The SCP2 sterol-binding domain-containing protein from Marivivens poses a problem of mixed chemistry. Its largely helical site is rich in methionine and leucine, with lysines, an asparagine and a threonine among them, so a binder must cover flexible, greasy side chains without leaving buried polar groups unpaired.

Target sequence: MTFEDNVAIIRKGTERASLSDTLKFDCGDDGCIVLGPEGVATADAPADCTIRISTDNLSKLLHGKLNPMTGVMMGKLKVSGNPAVAMKLGQLISQSL

Starting antibody Fv: VH: EVQLVESGGGLVQPGGSLRLSCAASGFSFFGTEMHWVRQAPGKGLEWVASINTYFLFPSYADSVKGRFTISADTSKNTAYLQMNSLRAEDTAVYYCARGEAFRIDGYYALIVFAYWGQGTLVTVSS VL: DIQMTQSPSSLSASVGDRVTITCRASQSIGNGLAWYQQKPGKAPKLLIYSADKLESGVPSRFSGSRSGTDFTLTISSLQPEDFATYYCQQSDDDENVFTFGQGTKVEIK

This is the structural model for those sequences.
């Protein structure tokens, strides 16, 4: 799974819906994915909620192969900012898979 | 004190629907995982469904997939199980439980059910 | 999916007996197994997590062990309050699914 594969999944999942707040996936050197009112962008910009996660672990998360509770405990992802923004992700992504 | 209280059980005809609720108190709902586990009369435990409150991603046992929907309302600290197309084999006591993760070693985690509600009985009978 | 085969389905024992209950996983799960006790009309109670770690408040007569994919719950000296049904449980982190063994009923002899 590439960074661009993850971007495509997220774009498909947000095709007919938008967030009023901003959610960022910070994949380190691979780049950032920001979801917001104007759709999906690949820029490192400030966001209301940030999920720090590797490209591979983001792919697992989007495909239901990474449990978020154990992922946080094992250091595979870190949630910062307003966590209520992240809670909308399940509804958005279920449409793309 | 962690408390989980199930409600919404009852008698329903085959093909009918029922909605269970699990009201949670005594802990932060965000960052947890809520589960439904059922037990048919005189039988063992069967996991049914879960939902995490990080992203609200659901997961289901094959036996209920497509018929049951788990959801959560974090503003009410409540999880729900919508049960449709009910069958006689769905007759059981339904428990809600909170999943807790434990590090097994540097590479694995285990999710266990340390907190359970009292259960609510669902009877599917004509 | 991972299957958990628990044995025996029931056993009879006397107060003071050493009791062993086994679970076998259909594939490797490391130490990823928990044990529960359930009394009639009550919700299950967590006894052991990570194969051999006692949950807080659980008496030291309970112990757990693993050999490969075989897991054992041992009660070193059975007490009257230990007559119950016992279940093992695993979680599959890659699939977000959870499986219980069939249960072992421990009855008074």
């Amino acid at each position: 799974m590439t960074f661009e594969d993850n971007v495509a999944i997220i774009r498909k999942g947000t095709e007919r819906a938008s967030l009023s707040d901003t959610l960022k996936f910070d994949c380190g050197d691979d780049g950032c994915i920001v979801l917001g009112p104007e759709g999906v962008a690949t820029a490192d910009a400030p966001a209301d909620c940030t999920i720090r996660i590797s490209t591979d672990n983001l792919s697992k998360l989007l495909h239901g192969k990474l449990n978020p509770m154990t992922g946080v405990m094992m250091g595979k992802l870190k949630v910062s900012g307003n966590p209520a923004v992240a809670m909308k992700l399940g509804q958005l992504i279920s449409q793309s898979l | 004190e962690v408390q989980l209280v199930e409600s919404g059980g009852g008698l329903v005809q085959p093909g009918g629907s029922l909605r269970l609720s699990c009201a949670a108190s005594g802990f932060s709902f965000f960052g947890t995982e809520m589960h439904w586990v059922r037990q048919a009369p005189g039988k063992g435990l069967e996991w049914v469904a879960s939902i995490n409150t990080y992203f609200l991603f659901p997961s289901y046992a094959d036996s209920v997939k497509g018929r049951f929907t788990i959801s959560a309302d974090t503003s009410k600290n409540t999880a729900y199980l919508q049960m449709n197309s009910l069958r006689a084999e769905d007759t059981a006591v339904y428990y809600c439980a909170r999943g807790e993760a434990f590090r097994i070693d540097g590479y694995y985690a285990l999710i266990v059910f340390a907190y359970w509600g009292q259960g609510t009985l669902v009877t599917v009978s004509s | 999916d991972i299957q958990m085969t628990q044995s025996p389905s029931s056993l009879s024992a006397s107060v003071g007996d050493r009791v062993t209950i086994t679970c076998r996983a259909s594939q490797s799960i490391g130490n990823g197994l928990a044990w529960y006790q359930q009394k009639p009309g009550k919700a299950p109670k967590l006894l052991i997590y990570s194969a051999d770690k006692l949950e807080s408040g659980v008496p030291s007569r309970f112990s757990g062990s693993r050999s490969g994919t075989d897991f054992t719950l041992t009660i070193s000296s059975l007490q009257p309050e230990d007559f119950a049904t016992y279940y093992c449980q695993q979680s599959d982190d890659d699939e977000n699914v959870f499986t219980f063994g069939q249960g072992t009923k421990v009855e008074i002899k």

Every structure and binding outcome described here was computed, not measured. Numbering is sequential along each chain. Binder residues are marked VH or VL, and unmarked residues belong to the target. Each design was made from the reference, the best design up to that point.

## Design 1

VH Gly31Leu, Glu33Pro and Ala109Met were combined with VL Glu95Asp. VH Gly31 had grazed Met69, VH Glu33 had hydrogen-bonded to Asn67, VH Ala109 had touched Thr70 and Met74, and VL Glu95 had paired with Lys65. The mutations left the predicted hold far looser. No reliable pose emerged, so the cause remained unclear.

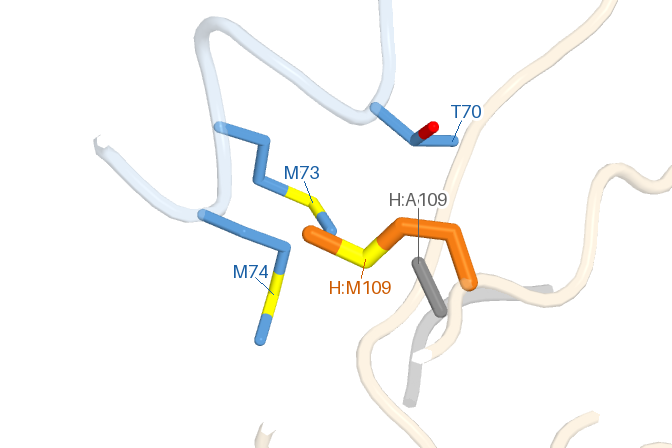
VH Ala109Met laid onto the reference pose near Thr70, Met73 and Met74, with the old side chain gray, the new orange and target residues blue. Here and below, any dashes link polar atoms that lie close in one sampled model; the discussion ignores those that don't recur across predictions.

## Design 2

VH Glu33Asp, Gly99His, Ala101Glu and Arg103Lys changed residues that had lain along Met69, Met73 and Met74 and supplied hydrogen bonds to Asn67 and the Met73 backbone. The variant was predicted to associate far less readily. It could not be placed with confidence; a carboxylate among methionines may have been one cost.

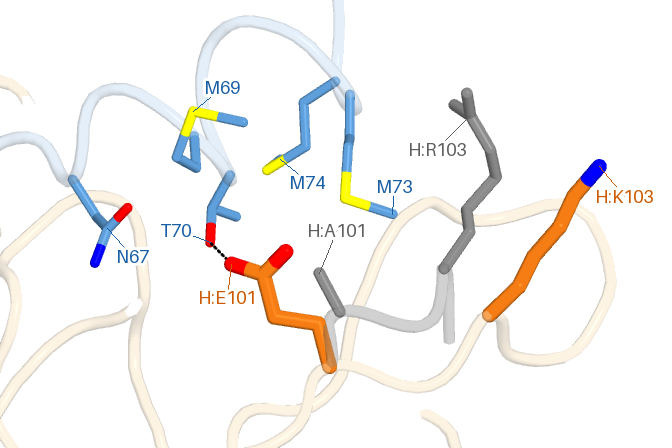
VH Ala101Glu and Arg103Lys with target Met69, Met73 and Met74.

## Design 3

VH Tyr54Leu replaced a ring that had rested on Pro68, Met69 and Val79. Predicted affinity went up, and this became the reference. The leucine only brushed Pro83, Ala86 and Met87, so its contacts did not explain the gain. A smaller side chain may have let CDR-H2 settle more comfortably.

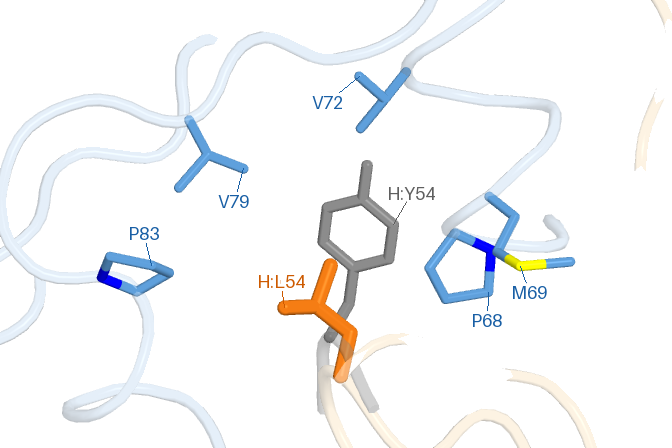
VH Tyr54Leu with target Pro68, Met69, Val79 and Pro83.

## Design 4

VH Asn52Phe, Phe55Leu, Leu56Asn and Phe57Tyr reshaped CDR-H2. The old residues' partners had included, respectively, Pro68; Ile51, Leu77 and Ala86; Met87 and Lys88; and Leu61, Leu62 and Leu89. Modelled binding improved, and all four were carried forward.

VH Phe52 covered Pro68 and Met69, VH Leu55 met Ala86 and Leu89 while keeping a backbone hydrogen bond to Gly90, and VH Asn56 touched Met87. VH Tyr57 lay against Leu61, Pro68 and Ile93 and hydrogen-bonded to the Leu61 backbone. Nonpolar cover with a polar anchor plausibly helped, though no mutation was isolated.

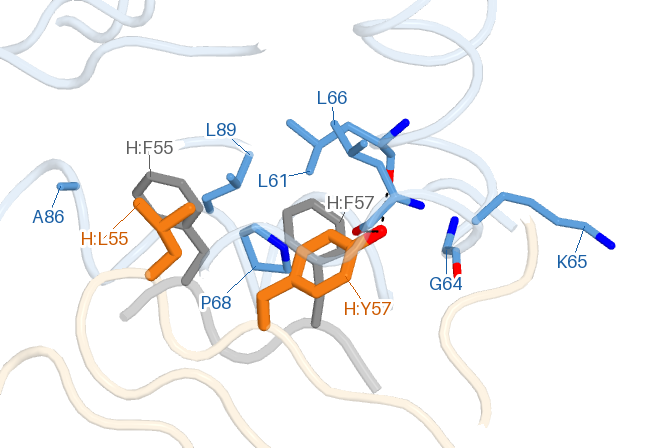
VH Phe55Leu and Phe57Tyr with target Leu61, Pro68, Ala86 and Leu89.

## Design 5

VH Thr53Asn and Tyr107Asn altered marginal contacts with Met87 and Met74, while VH Leu55Tyr and Tyr57Leu altered partners of Ala86 and Leu61. The computed hold was far looser. VH Tyr55 reached Pro68 and Val79, but the Leu61 hydrogen bond disappeared and VH Asn56 left Met87. The added bulk may have displaced the loop.

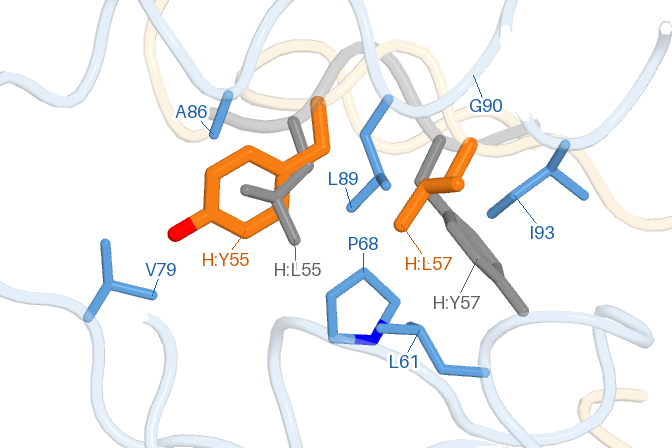
VH Leu55Tyr and Tyr57Leu with target Leu61, Pro68, Val79 and Leu89.

## Design 6

VH Tyr57Leu, at the Leu61 contact, joined VL Gly32Ala, Asp93Leu and Asn96Thr. Of these VL residues, only VL Asn96 had been closely engaged, spanning Lys65 to Asn67. The variant was predicted to associate about as readily, and the reference stayed. Side-chain hydrogen bonding at VH 57 and VL 96 was lost, perhaps offset by a new backbone bond between VL Asp94 and Asn67.

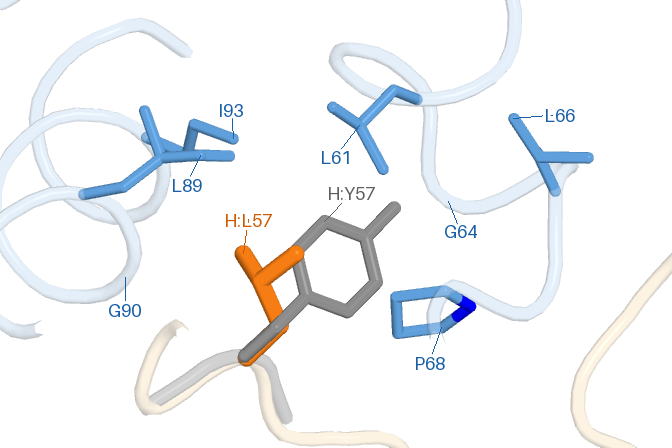
VH Tyr57Leu with target Leu61, Pro68, Gly90 and Ile93.

## Design 7

VH Phe52Trp enlarged the ring lying on Pro68 and Met69. Predicted affinity went down. Tryptophan kept both contacts and added Val72, while VL Asn96 lost Lys65. The larger ring may have shifted neighbouring loops at a cost exceeding the extra burial.

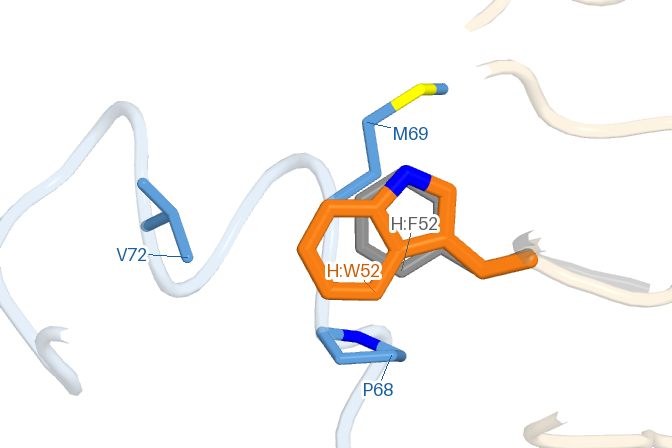
VH Phe52Trp with target Pro68, Met69 and Val72.

## Design 8

VL Glu95Asp shortened the side chain that had formed a salt bridge with Lys65. Modelled binding was essentially unchanged, and the mutation was not kept. Aspartate only skimmed Gly64 and Lys65, suggesting that the bridge was worth little, as is common where water competes for charges.

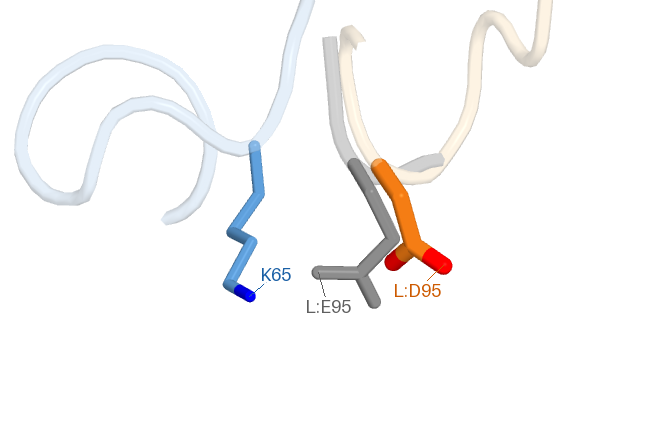
VL Glu95Asp with target Lys65.

## Design 9

VH Tyr108Ser and Ile111Val accompanied VL Asn96Thr. The tyrosine had grazed Met74, the isoleucine had touched Met69 and Thr70, and the asparagine had hydrogen-bonded to Asn67. The predicted hold was tighter, making this the new reference.

VH Ser108 stayed peripheral and VH Val111 kept Met69. VL Thr96 lay along Lys65, Leu66 and Asn67 without the old hydrogen bond, but the backbones of VL Asp94 and VL Glu95 now bonded to Asn67. Smaller residues may have let CDR-L3 seat more closely, although their separate contributions were unresolved.

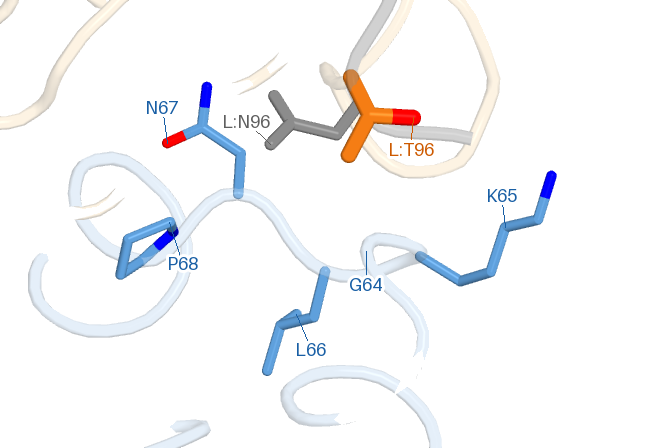
VL Asn96Thr with target Lys65, Leu66 and Asn67.

## Design 10

VH Leu54Phe, Gly99Val, Ser108His and Val111Leu all added bulk. VH Leu54 had touched Val79 and VH Val111 had touched Met69, while the others scarcely reached the target. The variant was predicted to associate less readily. VH Val99 took up Met69 and VH Leu111 moved to Thr70, while VH Leu55 lost Pro68 and VH Asn56 lost its bond to the Met87 backbone, possibly through crowding.

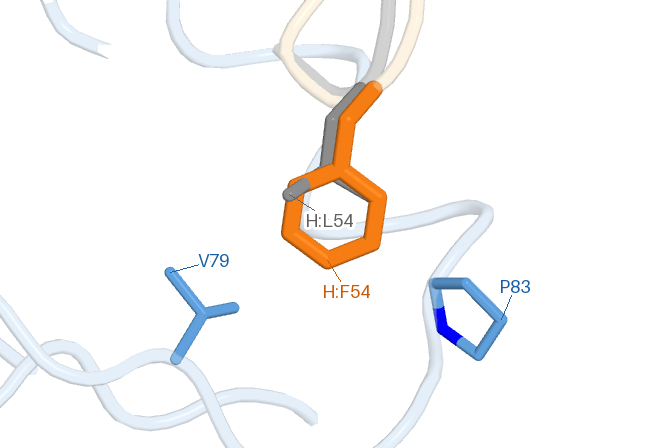
VH Leu54Phe with target Val79 and Pro83.

## Design 11

VL Asp94Glu lengthened a residue that had touched Lys65 and shared a backbone hydrogen bond with Asn67. Computed affinity held steady, and the reference was retained. Glutamate exchanged those contacts for a salt bridge with Lys60, apparently an even trade.

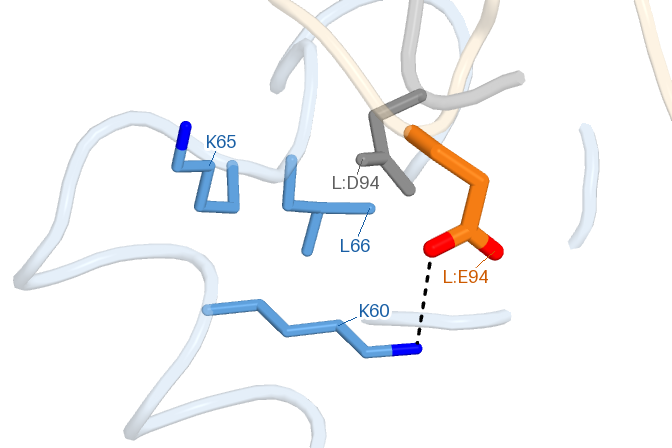
VL Asp94Glu with target Lys60, Lys65 and Leu66.

## Design 12

VH Phe52Tyr, Tyr57Phe and Tyr107Thr came with VL Glu95Thr. VH Phe52 had covered Pro68 and Met69; the others had hydrogen-bonded to Leu61, to Lys76, and to Asn67 and Thr70, respectively. Predicted binding was weakened. Both rings kept their packing partners and VL Thr95 still bonded to Asn67 and Thr70, so losing the Leu61 and Lys76 hydrogen bonds was a plausible cause.

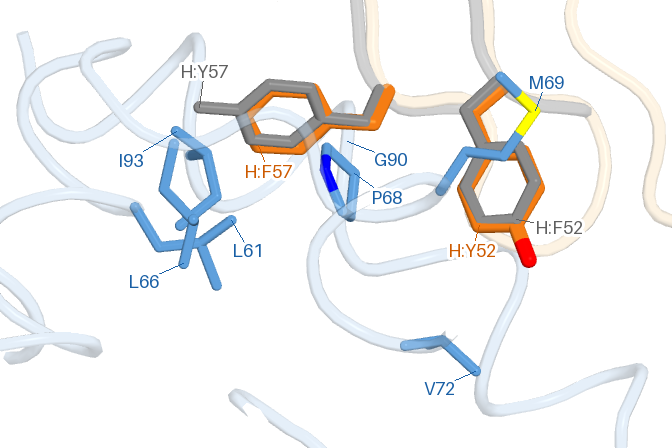
VH Tyr57Phe and Phe52Tyr with target Leu61, Pro68, Met69 and Ile93.

## Design 13

VH Leu54Val, Tyr57Phe and Phe102His changed the Val79 contact, the Leu61 anchor and a faint touch on Met73. The modelled hold was far looser. VH Val54 traded Val79 for a backbone bond with Met87, and VH Phe57 lacked the anchoring bond and left Pro68 and Ile93 for Leu62 and Gly90. CDR-H2 had probably slipped into a poorer position.

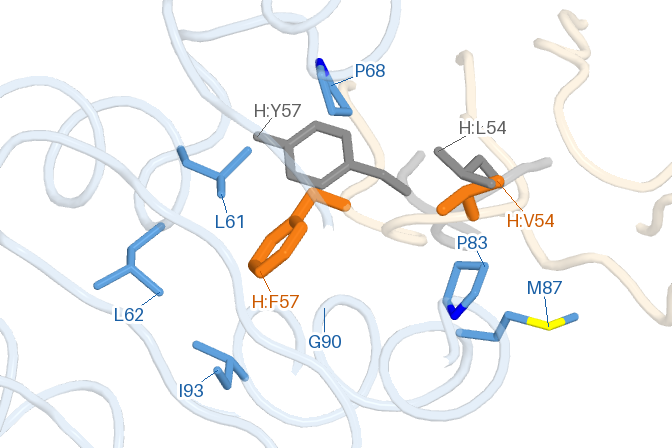
VH Tyr57Phe and Leu54Val with target Leu61, Leu62, Pro68 and Met87.

## Design 14

VH Tyr57Leu, Ala101Tyr, Arg103Lys and Asp105Phe replaced the Leu61 anchor and residues facing Met73 and Met74. The variant was predicted to associate far less readily. VH Leu57 still packed broadly and VH Tyr101 touched Thr70 and Met73, but VH Lys103 and VH Phe105 made no lasting contact. Nonpolar contact apparently could not replace the lost bonds to the Leu61 and Met73 backbones.

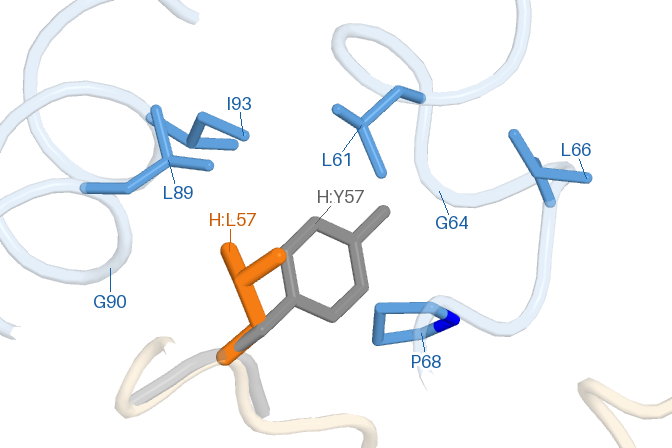
VH Tyr57Leu with target Leu61, Pro68, Leu89 and Ile93.

## Design 15

VH Phe52Tyr and Tyr57Leu, with VL Glu95Thr, changed residues whose partners had included Met69, Leu61 and Thr70, respectively. Expected affinity went down. VH Tyr52 and VH Val111 both lost Met69, and VH Leu57 touched only Leu61 and Gly90. Since VL Thr95 preserved its polar partners, the VH changes seemed the likelier cause.

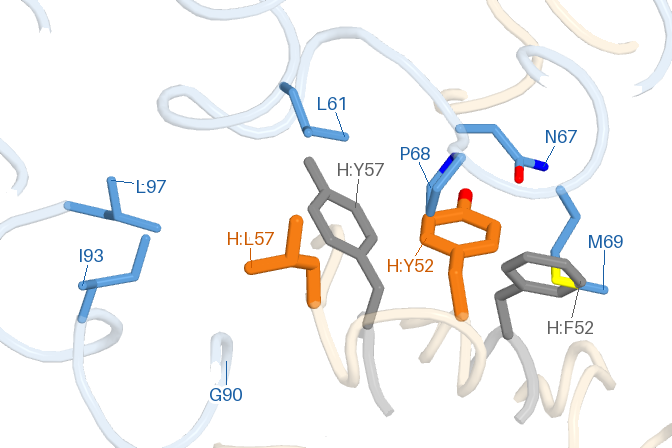
VH Tyr57Leu and Phe52Tyr with target Leu61, Asn67, Pro68 and Met69.

## Design 16

VH Phe52Arg, Leu54Ala, Tyr57Val and Phe102Leu replaced side chains that had covered Leu61, Pro68, Met69, Val79 and Ile93 and grazed Met73. Predicted binding was greatly weakened, with no dependable pose. Shrinking the nonpolar cover while adding a charge probably suited this greasy patch poorly.

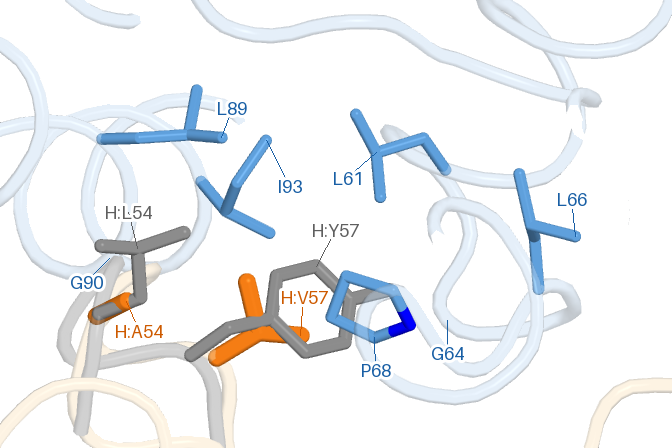
VH Tyr57Val and Leu54Ala laid onto the reference pose near target Leu61, Pro68 and Ile93.

## Design 17

VH Leu54Tyr, Asn56Phe and Tyr57Asn joined VL Thr96Val. The old residues had engaged Val79, the Met87 backbone, Leu61 with Pro68 and Ile93, and Lys65 to Asn67, respectively. The computed hold was far looser. VH Asn57 kept the Leu61 hydrogen bond but lost Pro68 and Ile93. VH Phe56 reached Leu62, Gln91 and Ser94, while VH Leu55 lost Leu89 and its Gly90 bond, suggesting a disrupted loop fit.

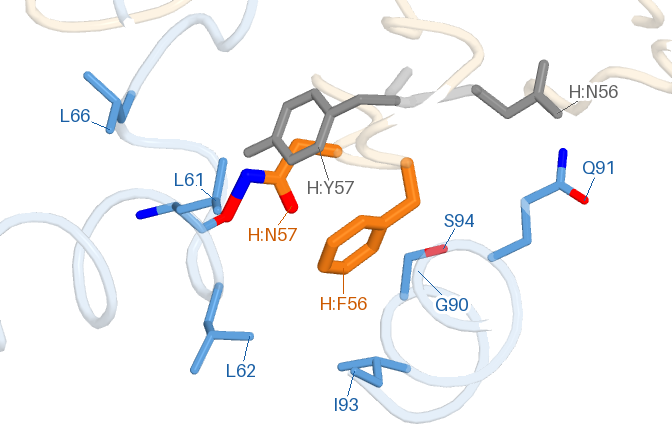
VH Tyr57Asn and Asn56Phe with target Leu61, Leu62, Gly90 and Ile93.

## Design 18

VH Glu33Leu, Tyr57Leu and Ala101Asp replaced hydrogen-bond partners of Asn67 and Leu61 and a methyl group resting on Met73. The variant was predicted to associate far less readily, and its pose was uncertain. Lost hydrogen bonds and a charge beside methionine could each have contributed.

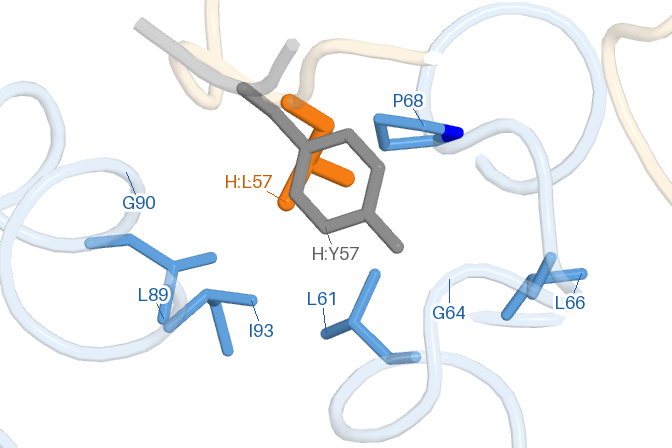
VH Tyr57Leu laid onto the reference pose near target Leu61, Pro68 and Ile93.

## What the predictions favored

Design 9 was the best overall, with a confidently modelled interface and far better predicted binding than the start. It carried VH Asn52Phe, Tyr54Leu, Phe55Leu, Leu56Asn, Phe57Tyr, Tyr108Ser and Ile111Val, plus VL Asn96Thr.

Final sequence: VH: EVQLVESGGGLVQPGGSLRLSCAASGFSFFGTEMHWVRQAPGKGLEWVASIFTLLNYPSYADSVKGRFTISADTSKNTAYLQMNSLRAEDTAVYYCARGEAFRIDGYSALVVFAYWGQGTLVTVSS VL: DIQMTQSPSSLSASVGDRVTITCRASQSIGNGLAWYQQKPGKAPKLLIYSADKLESGVPSRFSGSRSGTDFTLTISSLQPEDFATYYCQQSDDDETVFTFGQGTKVEIK

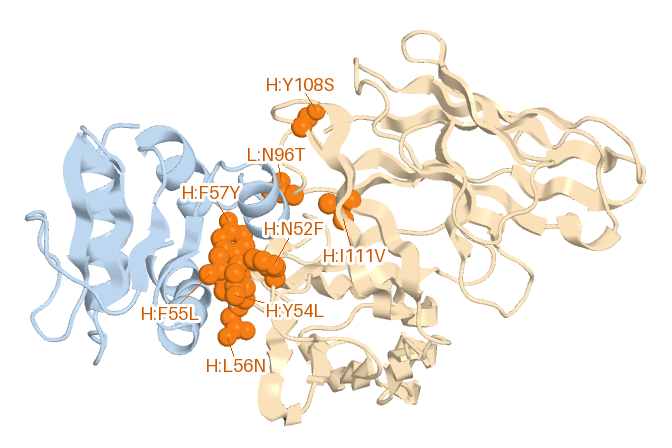
The final complex, with the target pale blue, the binder pale orange and side chains that differ from the start as orange spheres.

The predictions favored moderately sized nonpolar groups on CDR-H2: phenylalanine at VH 52 over Pro68 and Met69, and leucines at VH 54 and 55 against Val79, Ala86 and Leu89. At VH 57 they favored tyrosine, which combined packing with a bond to the Leu61 backbone, although it was never changed alone and one leucine combination broke even.

Around this core, the favored design kept small side chains at VH 101, 109 and 111 against Met73, Thr70 and Met69. VH Glu33 bonded to Asn67 and VH Arg103 to the Met73 backbone, while the CDR-L3 backbone engaged Asn67 beside a compact VL Thr96. Salt bridges to the target's lysines appeared to add little. The predictions argued against tryptophan at VH 52 and, less certainly because mutations came together, against new charges beside the methionines, added bulk across several positions, and giving up hydrogen bonds to the target backbone.